# Nanobody design against PTS sugar transporter subunit IIB

The target is PTS sugar transporter subunit IIB from Mediterraneibacter.

Target sequence: MQGRPVKILIACGSGIATSTLAAQGVREICEERGIEAVIQKSNMSEVMSKASQVDIVFTTNMYREELPVPLMSVTALITGIGEEAVKKKCGDLLEEVASKI

Starting nanobody, numbered sequentially along its chain: QVQLQESGGGLVQPGGSLRLSCAASGSIDHIIVIGWYRQVPGKERELVATISKSGKPIFADSARGRFTISRGNAKNTVYLQMNNLKPEDTAVYYCWSLRLGGGLRDTWGQGTQVTVSS

This is the structural model for those sequences.
């Protein structure tokens, strides 16, 4: 299906446990969609420097700077508010990214 | 600020059960997720279970089927019921909460030791 795993960066401003929970949510989406992925976690200050090394960035904070890869907020995976819509959008974006690598 | 106080840890034989409690105090109105992580010395803290404000639980694979998580009636206490405990469950268990205000902020408890050995 895809040539290699999708490289995902998950950036959170509130620490490693929040990013771990977000990563679990994204991993579940990848599993449901049959997408092989490798997930890296970072803080928000590292996003610009690490974005060129990955295929897609997910955040739990607002990020306004333009990145060389797609960027999406996944805060709803943690809060549960609007979670189904975010799961669909996240999965669709991951499929699009996977088709291009 | 949020303060978290764990209790219920201890020594138990394999196959036994423990119930951990976490009492939250302080600015608790905006807590959106509360739950448990654990840490074996020399390893990273790993997810055990969390429960959202809406009551949706998330479990690590190692916990699913053996552990349950619930909130107390006042919703300022969370419980982790651990059944069929195994030596590999030995760790320090930390209560963890996430609040949403002007952003996401987390808080850790002090930890409670769980030891499973014969």
């Amino acid at each position: 299906m895809q040539g290699r795993p999708v490289k995902i960066l998950i950036a959170c401003g509130s620490g490693i446990a929040t990013s771990t929970l977000a990563a679990q949510g994204v991993r579940e989406i990848c599993e449901e969609r049959g997408i092989e992925a490798v997930i890296q976690k970072s803080n928000m200050s590292e996003v610009m420097s690490k974005a060129s090394q990955v295929d897609i960035v997910f955040t739990t904070n607002m990020y306004r700077e333009e990145l060389p890869v797609p960027l999406m907020s996944v805060t709803a995976l943690i809060t549960g508010i609007g979670e189904e819509a975010v799961k669909k959008k996240c999965g669709d974006l991951l499929e699009e990214v996977a088709s291009k690598i | 600020q949020v303060q978290l106080q764990e209790s219920g840890g201890g020594l138990v034989q394999p196959g036994g059960s423990l119930r951990l409690s976490c009492a939250a105090s302080g600015s608790i109105d905006h807590i959106i997720v509360i739950g448990w992580y654990r840490q074996v010395p020399g390893k990273e803290r790993e997810l055990v279970a969390t429960i959202s404000k809406s009551g949706k639980p998330i479990f690590a694979d190692s916990a699913r089927g053996r552990f349950t998580i619930s909130r107390g009636n006042a919703k300022n206490t969370v419980y982790l019921q651990m059944n069929n405990l195994k030596p590999e469950d030995t760790a320090v268990y930390y209560c963890w909460s996430l609040r949403l205000g002007g952003g996401l902020r987390d808080t850790w408890g002090q930890g409670t030791q769980v030891t499973v050995s014969s």

All structures and outcomes described here are model predictions, not experimental results.

## 1. Ser54→Arg

Ser54, in the binder's CDR2, has no lasting contact with the target. The predicted effect of Ser54→Arg on binding is neutral. The arginine hydrogen-bonds to the backbone of target Gly80, but the cost of ordering a long, flexible side chain may cancel the gain. The starting nanobody remains the working design.

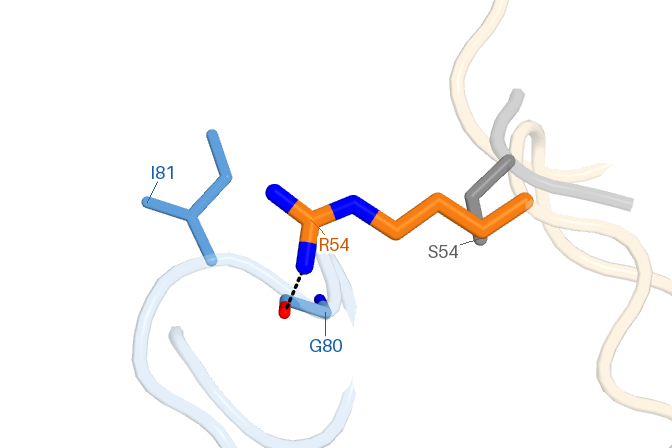
Ser54→Arg near target Gly80 and Ile81, with the old side chain gray, the new one orange and target residues blue. In every panel, a dashed line is a polar contact in that particular model; the text goes by what most predictions agree on, which may be fewer bonds.

## 2. Ser54→Arg and Ile58→Phe

This mutant pairs the same Ser54 edit with Ile58→Phe, at a CDR2 residue resting against target Leu21. It is predicted to bind less favorably than the working design and is discarded. The complex cannot be placed reliably, so its contacts offer no explanation. Since Arg54 alone is neutral, suspicion falls on the phenylalanine or the combination.

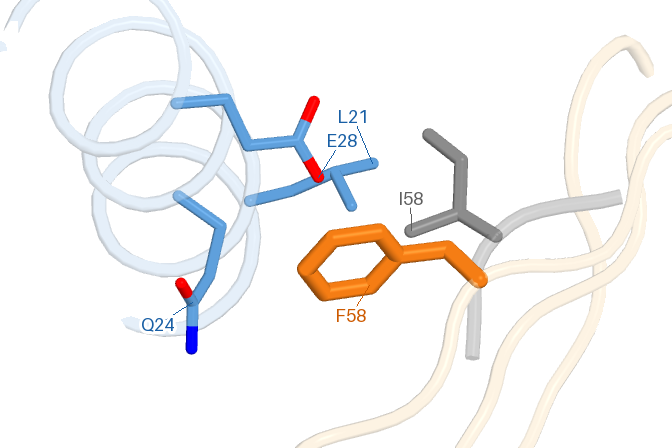
Ile58→Phe beside target Leu21, Gln24 and Glu28.

## 3. Ile58→Phe and Asp106→Glu

Ile58→Phe now accompanies Asp106→Glu in CDR3. Ile58 meets target Leu21, while Asp106 only grazes target Ser14, Ala17 and Thr18. Predicted binding is impaired, and neither edit is kept.

The longer Glu106 lies against those residues and target Gly15, hydrogen-bonding to the backbone of Ala17 and Thr18 and to the Thr18 side chain. Phe58, however, contacts target Gln24 instead of Leu21. Losing that hydrophobic contact may outweigh the new bonds.

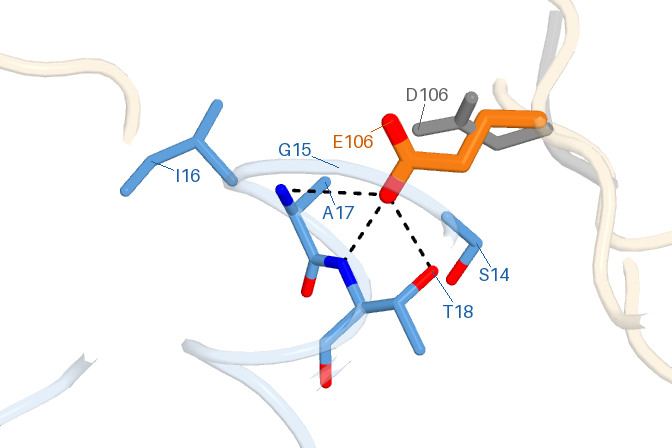
Asp106→Glu beside the target stretch from Ser14 to Thr18.

## 4. Leu98→Ile and Asp106→Tyr

Both CDR3 residues touch the target lightly, Leu98 at Ser14, Thr18 and Ile78, and Asp106 at Ser14, Ala17 and Thr18. The predicted effect on binding is strongly detrimental, and the pair is dropped. No dependable arrangement of the complex emerges. A bulky ring at 106 or altered branching at 98 could disturb the loop, but the cause is unresolved.

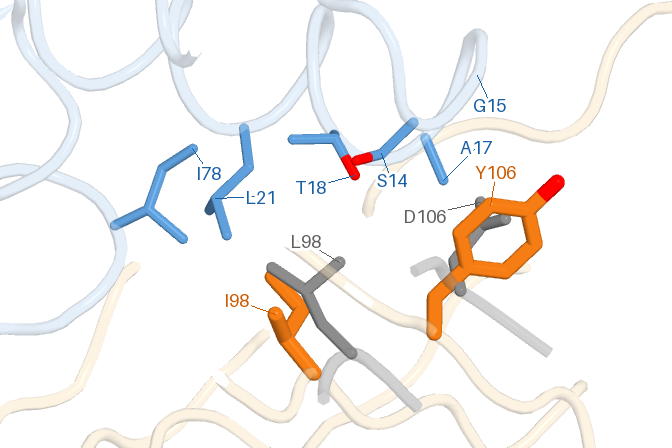
Leu98→Ile and Asp106→Tyr near target Ser14, Ala17, Thr18 and Ile78.

## 5. Ile32→Val and Pro57→Leu

Ile32 in CDR1 leans on target Thr79, whereas Pro57 in CDR2 makes no persistent contact. The mutant is modelled to bind more favorably and becomes the working design.

Val32 keeps the Thr79 contact, and Leu57 stays clear of the target. The gain appears at binder Ser52, which now hydrogen-bonds to the Thr79 backbone. Trimming residue 32 or removing the rigid proline may let CDR2 settle closer, though neither edit is tested alone.

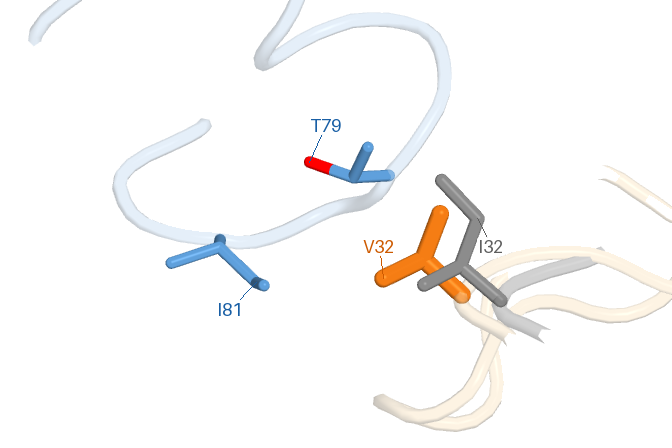
Ile32→Val beside target Thr79 and Ile81.

## 6. Lys53→Ile and Ile58→Phe

In CDR2, Lys53 has no regular partner on the target, and Ile58 now touches target Leu21 and Gln24. Predicted binding is improved, and both edits enter the working design.

Ile53 finds a hydrophobic partner in the target's loop residue Ile81. Phe58 keeps Leu21 and Gln24 and also reaches target Ile78. Binder Trp96 gains contact with target Thr18, while binder Thr50 loses Leu21. Greater nonpolar burial is a plausible reason, but the credit cannot be divided. Given mutants 2 and 3, the value of Phe58 seems to depend on its surroundings.

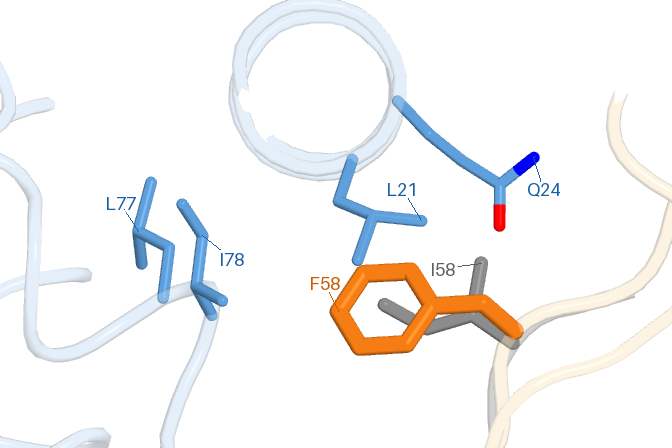
Ile58→Phe among target Leu21, Gln24, Leu77 and Ile78.

## 7. Ser52→Asn

Ser52 sits against target Thr79 and hydrogen-bonds to its backbone. The computed effect of Ser52→Asn on binding is favorable, and the edit is carried forward.

Asn52 bonds to the backbone of both Ile78 and Thr79. Its amide is well suited to donating hydrogen bonds to exposed carbonyls of this helical segment. That apparently outweighs the losses nearby: binder Ser54 gives up its bond to Thr79 and its contact with target Gly80, and binder Lys56 packs less closely with target Glu83.

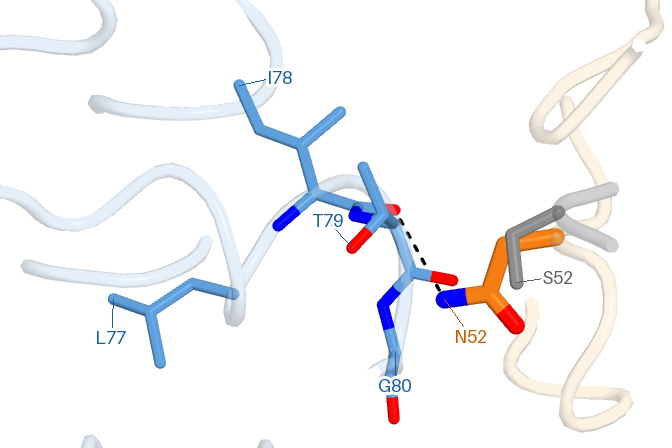
Ser52→Asn beside target Leu77, Ile78, Thr79 and Gly80.

## 8. Leu98→Asn and Leu104→Pro

In CDR3, Leu98 brushes target Thr18 and Ile78, and Leu104 rests on target Thr75. The mutant is predicted to bind much less favorably than the working design and is set aside.

Asn98 only skims target Ser14 and Thr18, Pro104 leaves Thr75, and binder Glu44 comes up against target Ile16. Removing both leucines probably costs hydrophobic packing, and proline may also reshape the loop.

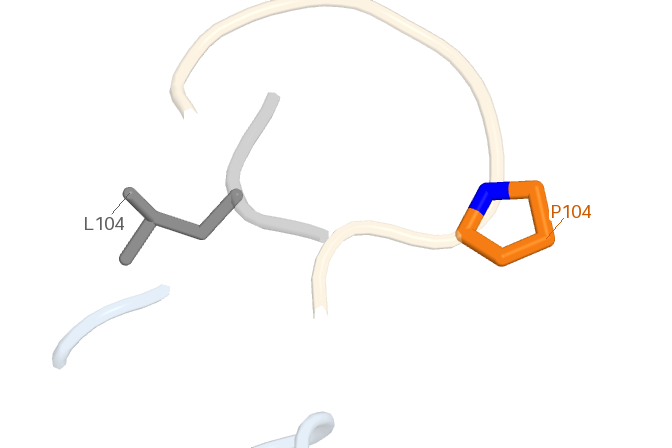
Leu104→Pro, with the old binder laid onto the new pose and no target residue close enough to draw.

## 9. Asn52→Asp

Asn52 hydrogen-bonds to the backbone of target Ile78 and Thr79. With Asn52→Asp, predicted binding is severely impaired, so asparagine stays.

Aspartate still touches Thr79, but the hydrogen bonds vanish and its negative charge lies close to target Glu83. Because the two side chains have almost the same shape, the loss points to chemistry: this site appears to favor a hydrogen-bond donor and to repel an acid.

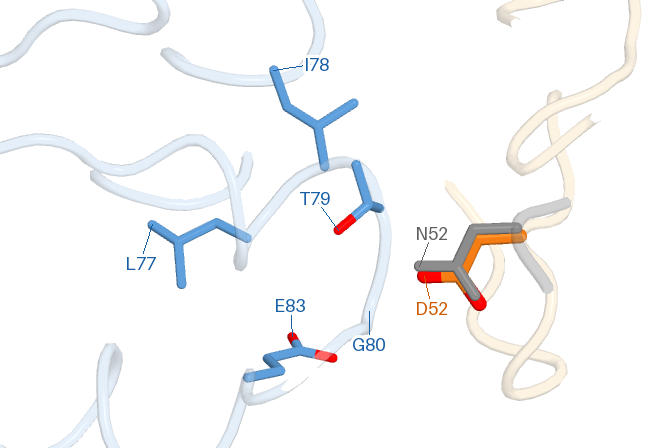
Asn52→Asp near target Ile78, Thr79 and Glu83.

## 10. Asp106→Glu

Asp106 now makes only glancing contact with target Ser14. The predicted effect of Asp106→Glu on binding is neutral, and the edit is not adopted.

Glu106 meets Ser14 and target Gly15 and hydrogen-bonds to the backbone and side chain of target Thr18. The backbone of binder Leu104 also bonds to Ser14, while binder Leu47 loses target Thr20. The new bonds may do little more than repay the cost of stripping water from a carboxylate.

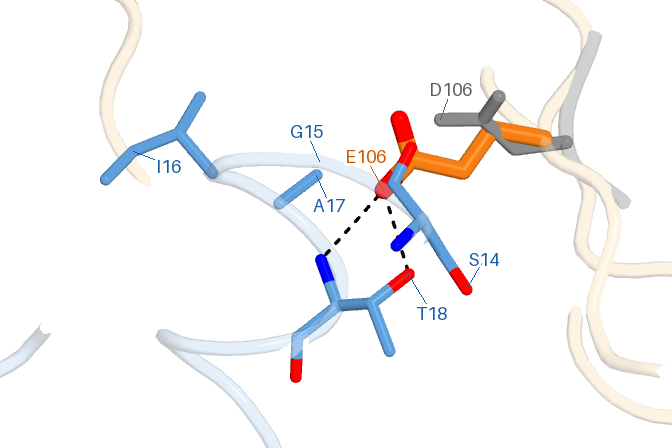
Asp106→Glu near target Ser14, Gly15 and Thr18.

## 11. Val33→Asp and Leu98→Tyr

Val33 in CDR1 lies against target Ile78, and Leu98 lightly touches target Thr18 and Ile78. The mutant is expected to bind less favorably than the working design and is rejected.

Tyr98 makes fuller contact, with Thr18 and target Thr79, but binder Leu104 loses target Thr75. Asp33 remains against Ile78, placing a charge on a nonpolar surface. Either that mismatch or a shift in CDR3 could explain the decline.

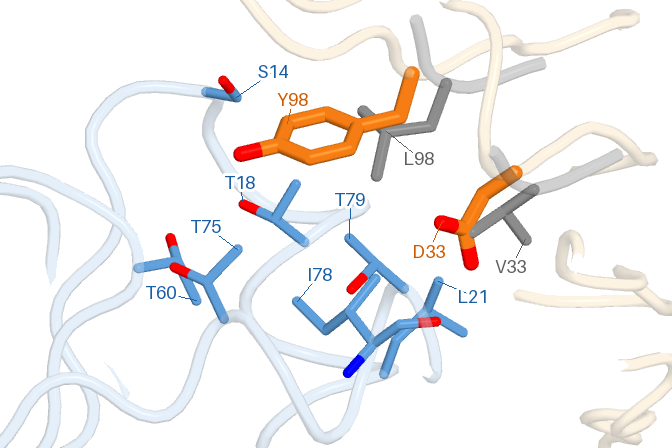
Val33→Asp and Leu98→Tyr near target Thr18, Thr75, Ile78 and Thr79.

## 12. Gly101→Leu and Asp106→Glu

Gly101 in CDR3 does not engage the target, and Asp106 grazes target Ser14. Predicted binding is essentially unchanged, and the working design stands. Glu106 again contacts Ser14 and bonds to target Thr18. Leu101 finds no partner, which probably explains why the mutant behaves like Asp106→Glu alone.

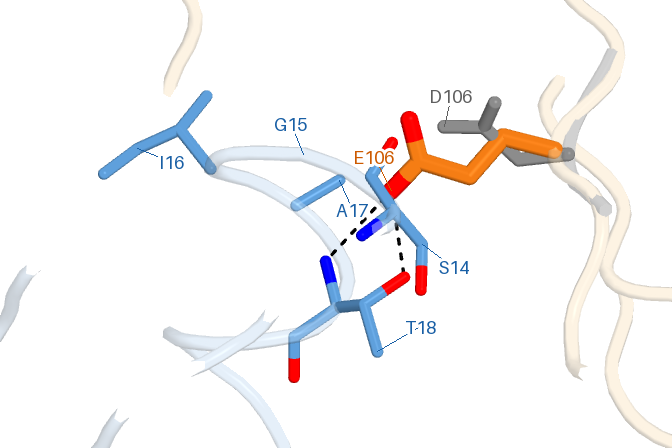
Asp106→Glu alongside target Ser14 and Thr18.

## 13. Leu100→Glu and Asp106→Glu

Leu100 in CDR3 has marginal contact with target Ile81, as Asp106 does with target Ser14. The computed effect on binding is neutral, and neither edit is retained. Glu106 repeats its bonds to target Thr18, while Glu100 makes no stable contact. The light touch of Leu100 therefore seems to contribute little.

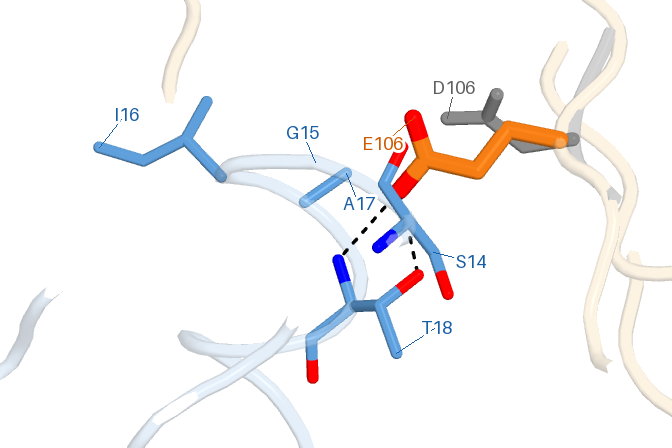
Asp106→Glu with target Ser14, Gly15, Ile16, Ala17 and Thr18.

## 14. Ser54→Thr

Ser54 now skirts target Thr79, Gly80 and Glu83. The Ser54→Thr mutant is predicted to bind about as favorably as the working design, which keeps its serine. Threonine sits more firmly against Gly80, but as with arginine, the added contact brings no clear benefit, suggesting a tolerant position at the rim of the interface.

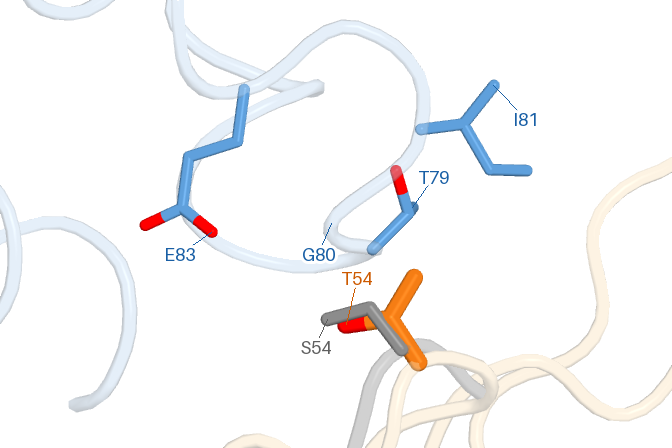
Ser54→Thr near target Thr79, Gly80, Ile81 and Glu83.

## 15. Phe58→Ile and Leu100→Phe

Phe58 covers target Leu21 and Gln24, while Leu100 just reaches target Ile81. Predicted binding is impaired, and both edits are dropped.

Ile58 keeps the same partners, and Phe100 remains peripheral. Binder Thr50 regains Leu21, but the backbone of binder Phe59 loses its hydrogen bond to Gln24. The ring at 58 may help position this strand in the working design, although an effect of Phe100 cannot be excluded.

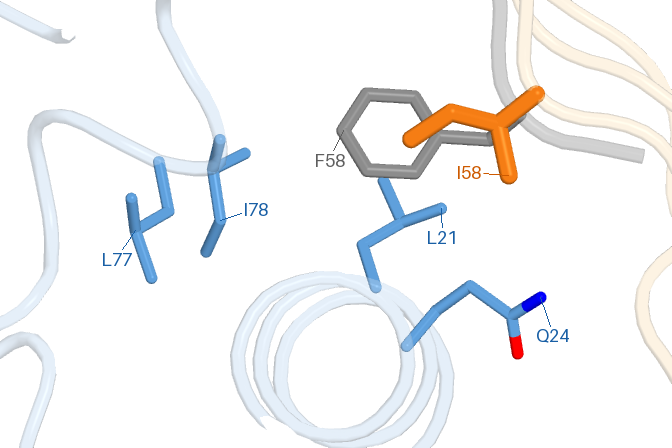
Phe58→Ile among target Leu21, Gln24, Leu77 and Ile78.

## 16. Phe59→Tyr

Phe59 in CDR2 hydrogen-bonds to target Gln24 through its backbone. The predicted effect of Phe59→Tyr on binding is strongly detrimental, so phenylalanine is retained.

Tyr59 loses the bond, and a new one from the backbone of binder Leu104 to target Ser14 does not compensate. Since tyrosine has the same backbone atoms, the added hydroxyl presumably acts indirectly by shifting the strand. The contacts alone do not account for so large a loss.

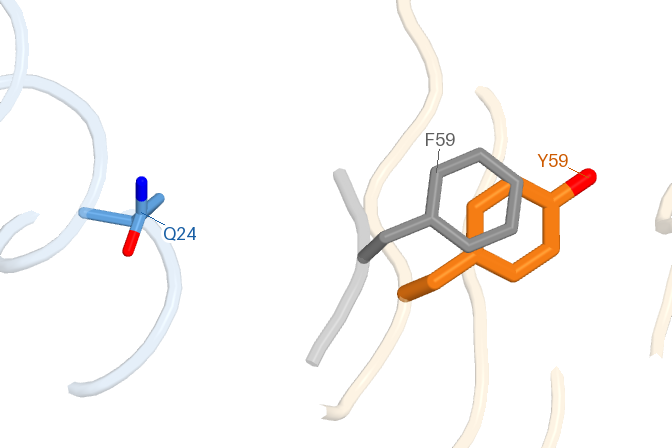
Phe59→Tyr near target Gln24.

## 17. Ile28→Thr

Ile28 in CDR1 has no sustained contact with the target. With Ile28→Thr, predicted binding is about the same, and the edit is not taken up. Threonine makes no contact either, consistent with a position outside the interface.

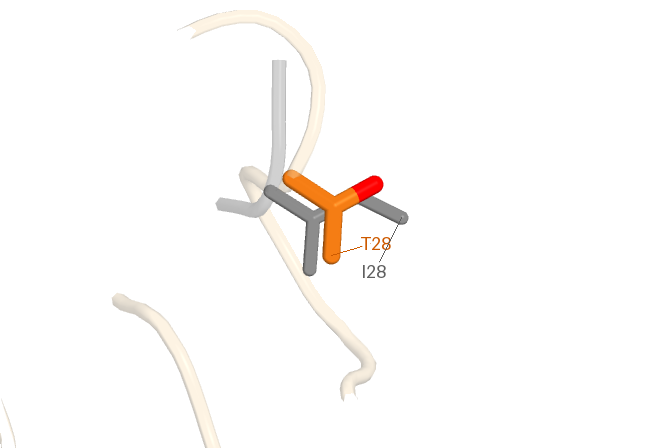
Ile28→Thr, with no target residue close enough to draw.

## 18. Leu98→Lys and Leu100→Gln

Leu98 lightly touches target Thr18 and Ile78, and Leu100 does the same at target Ile81. The mutant is modelled to bind far less favorably than the working design and is discarded.

Lys98 hydrogen-bonds to Thr18, Gln100 is unengaged, and binder Phe58 gains target Thr20. However, binder Phe59 loses its bond to target Gln24, and binder Trp96 and Trp108 lose target Leu21 and Ala17, respectively. Because position 100 tolerates glutamate, lysine at 98 is the likelier cause, perhaps by unsettling the neighboring tryptophans.

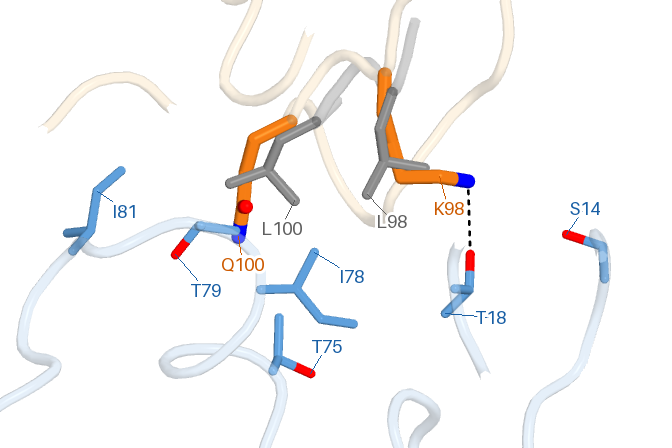
Leu98→Lys and Leu100→Gln near target Thr18, Ile78 and Ile81.

## The final design and what the target favors

The best design overall is mutant 7, carrying Ile32→Val, Ser52→Asn, Lys53→Ile, Pro57→Leu and Ile58→Phe. It is predicted to bind far better than the starting nanobody, with a confidently modelled interface.

Final sequence: QVQLQESGGGLVQPGGSLRLSCAASGSIDHIVVIGWYRQVPGKERELVATINISGKLFFADSARGRFTISRGNAKNTVYLQMNNLKPEDTAVYYCWSLRLGGGLRDTWGQGTQVTVSS

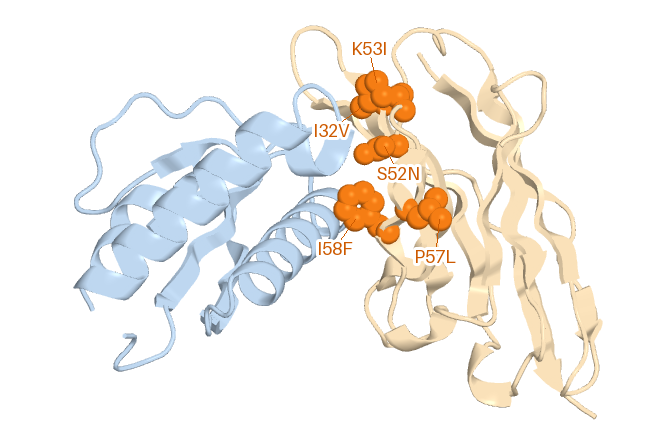
The final complex, with the target pale blue, the binder pale orange and side chains that differ from the start as orange spheres.

The predictions favor nonpolar cover over two target regions. On the helix bearing Ala17, Thr20 and Leu21, this comes from binder Tyr37, Leu47, Phe58, Trp96 and Trp108, although Phe58 appears useful only in the right surroundings. On the stretch from Thr75 to Ile81, binder Leu104, Val33, Val32 and Ile53 meet Thr75, Ile78, Thr79 and Ile81, respectively.

The clearest polar preference is for a neutral hydrogen-bond donor at binder position 52, where asparagine engages the backbone of target Ile78 and Thr79. The modelled interface also includes hydrogen bonds from binder Tyr37 to the target Ala17 backbone and from the binder Phe59 backbone to target Gln24, with binder Lys56 forming salt bridges to target Glu28 and Glu83.

In the binder, the predictions argue against aspartate at 52 and tyrosine at 59. They also suggest keeping Leu98, Val33 and Leu104, since every mutant replacing one of them fares worse, though always alongside another edit. Positions 28, 54, 100 and 101 appear more tolerant, and the extra hydrogen bonds of Glu106 bring no predicted advantage. An added contact seems most useful when the existing packing and backbone bonds survive it.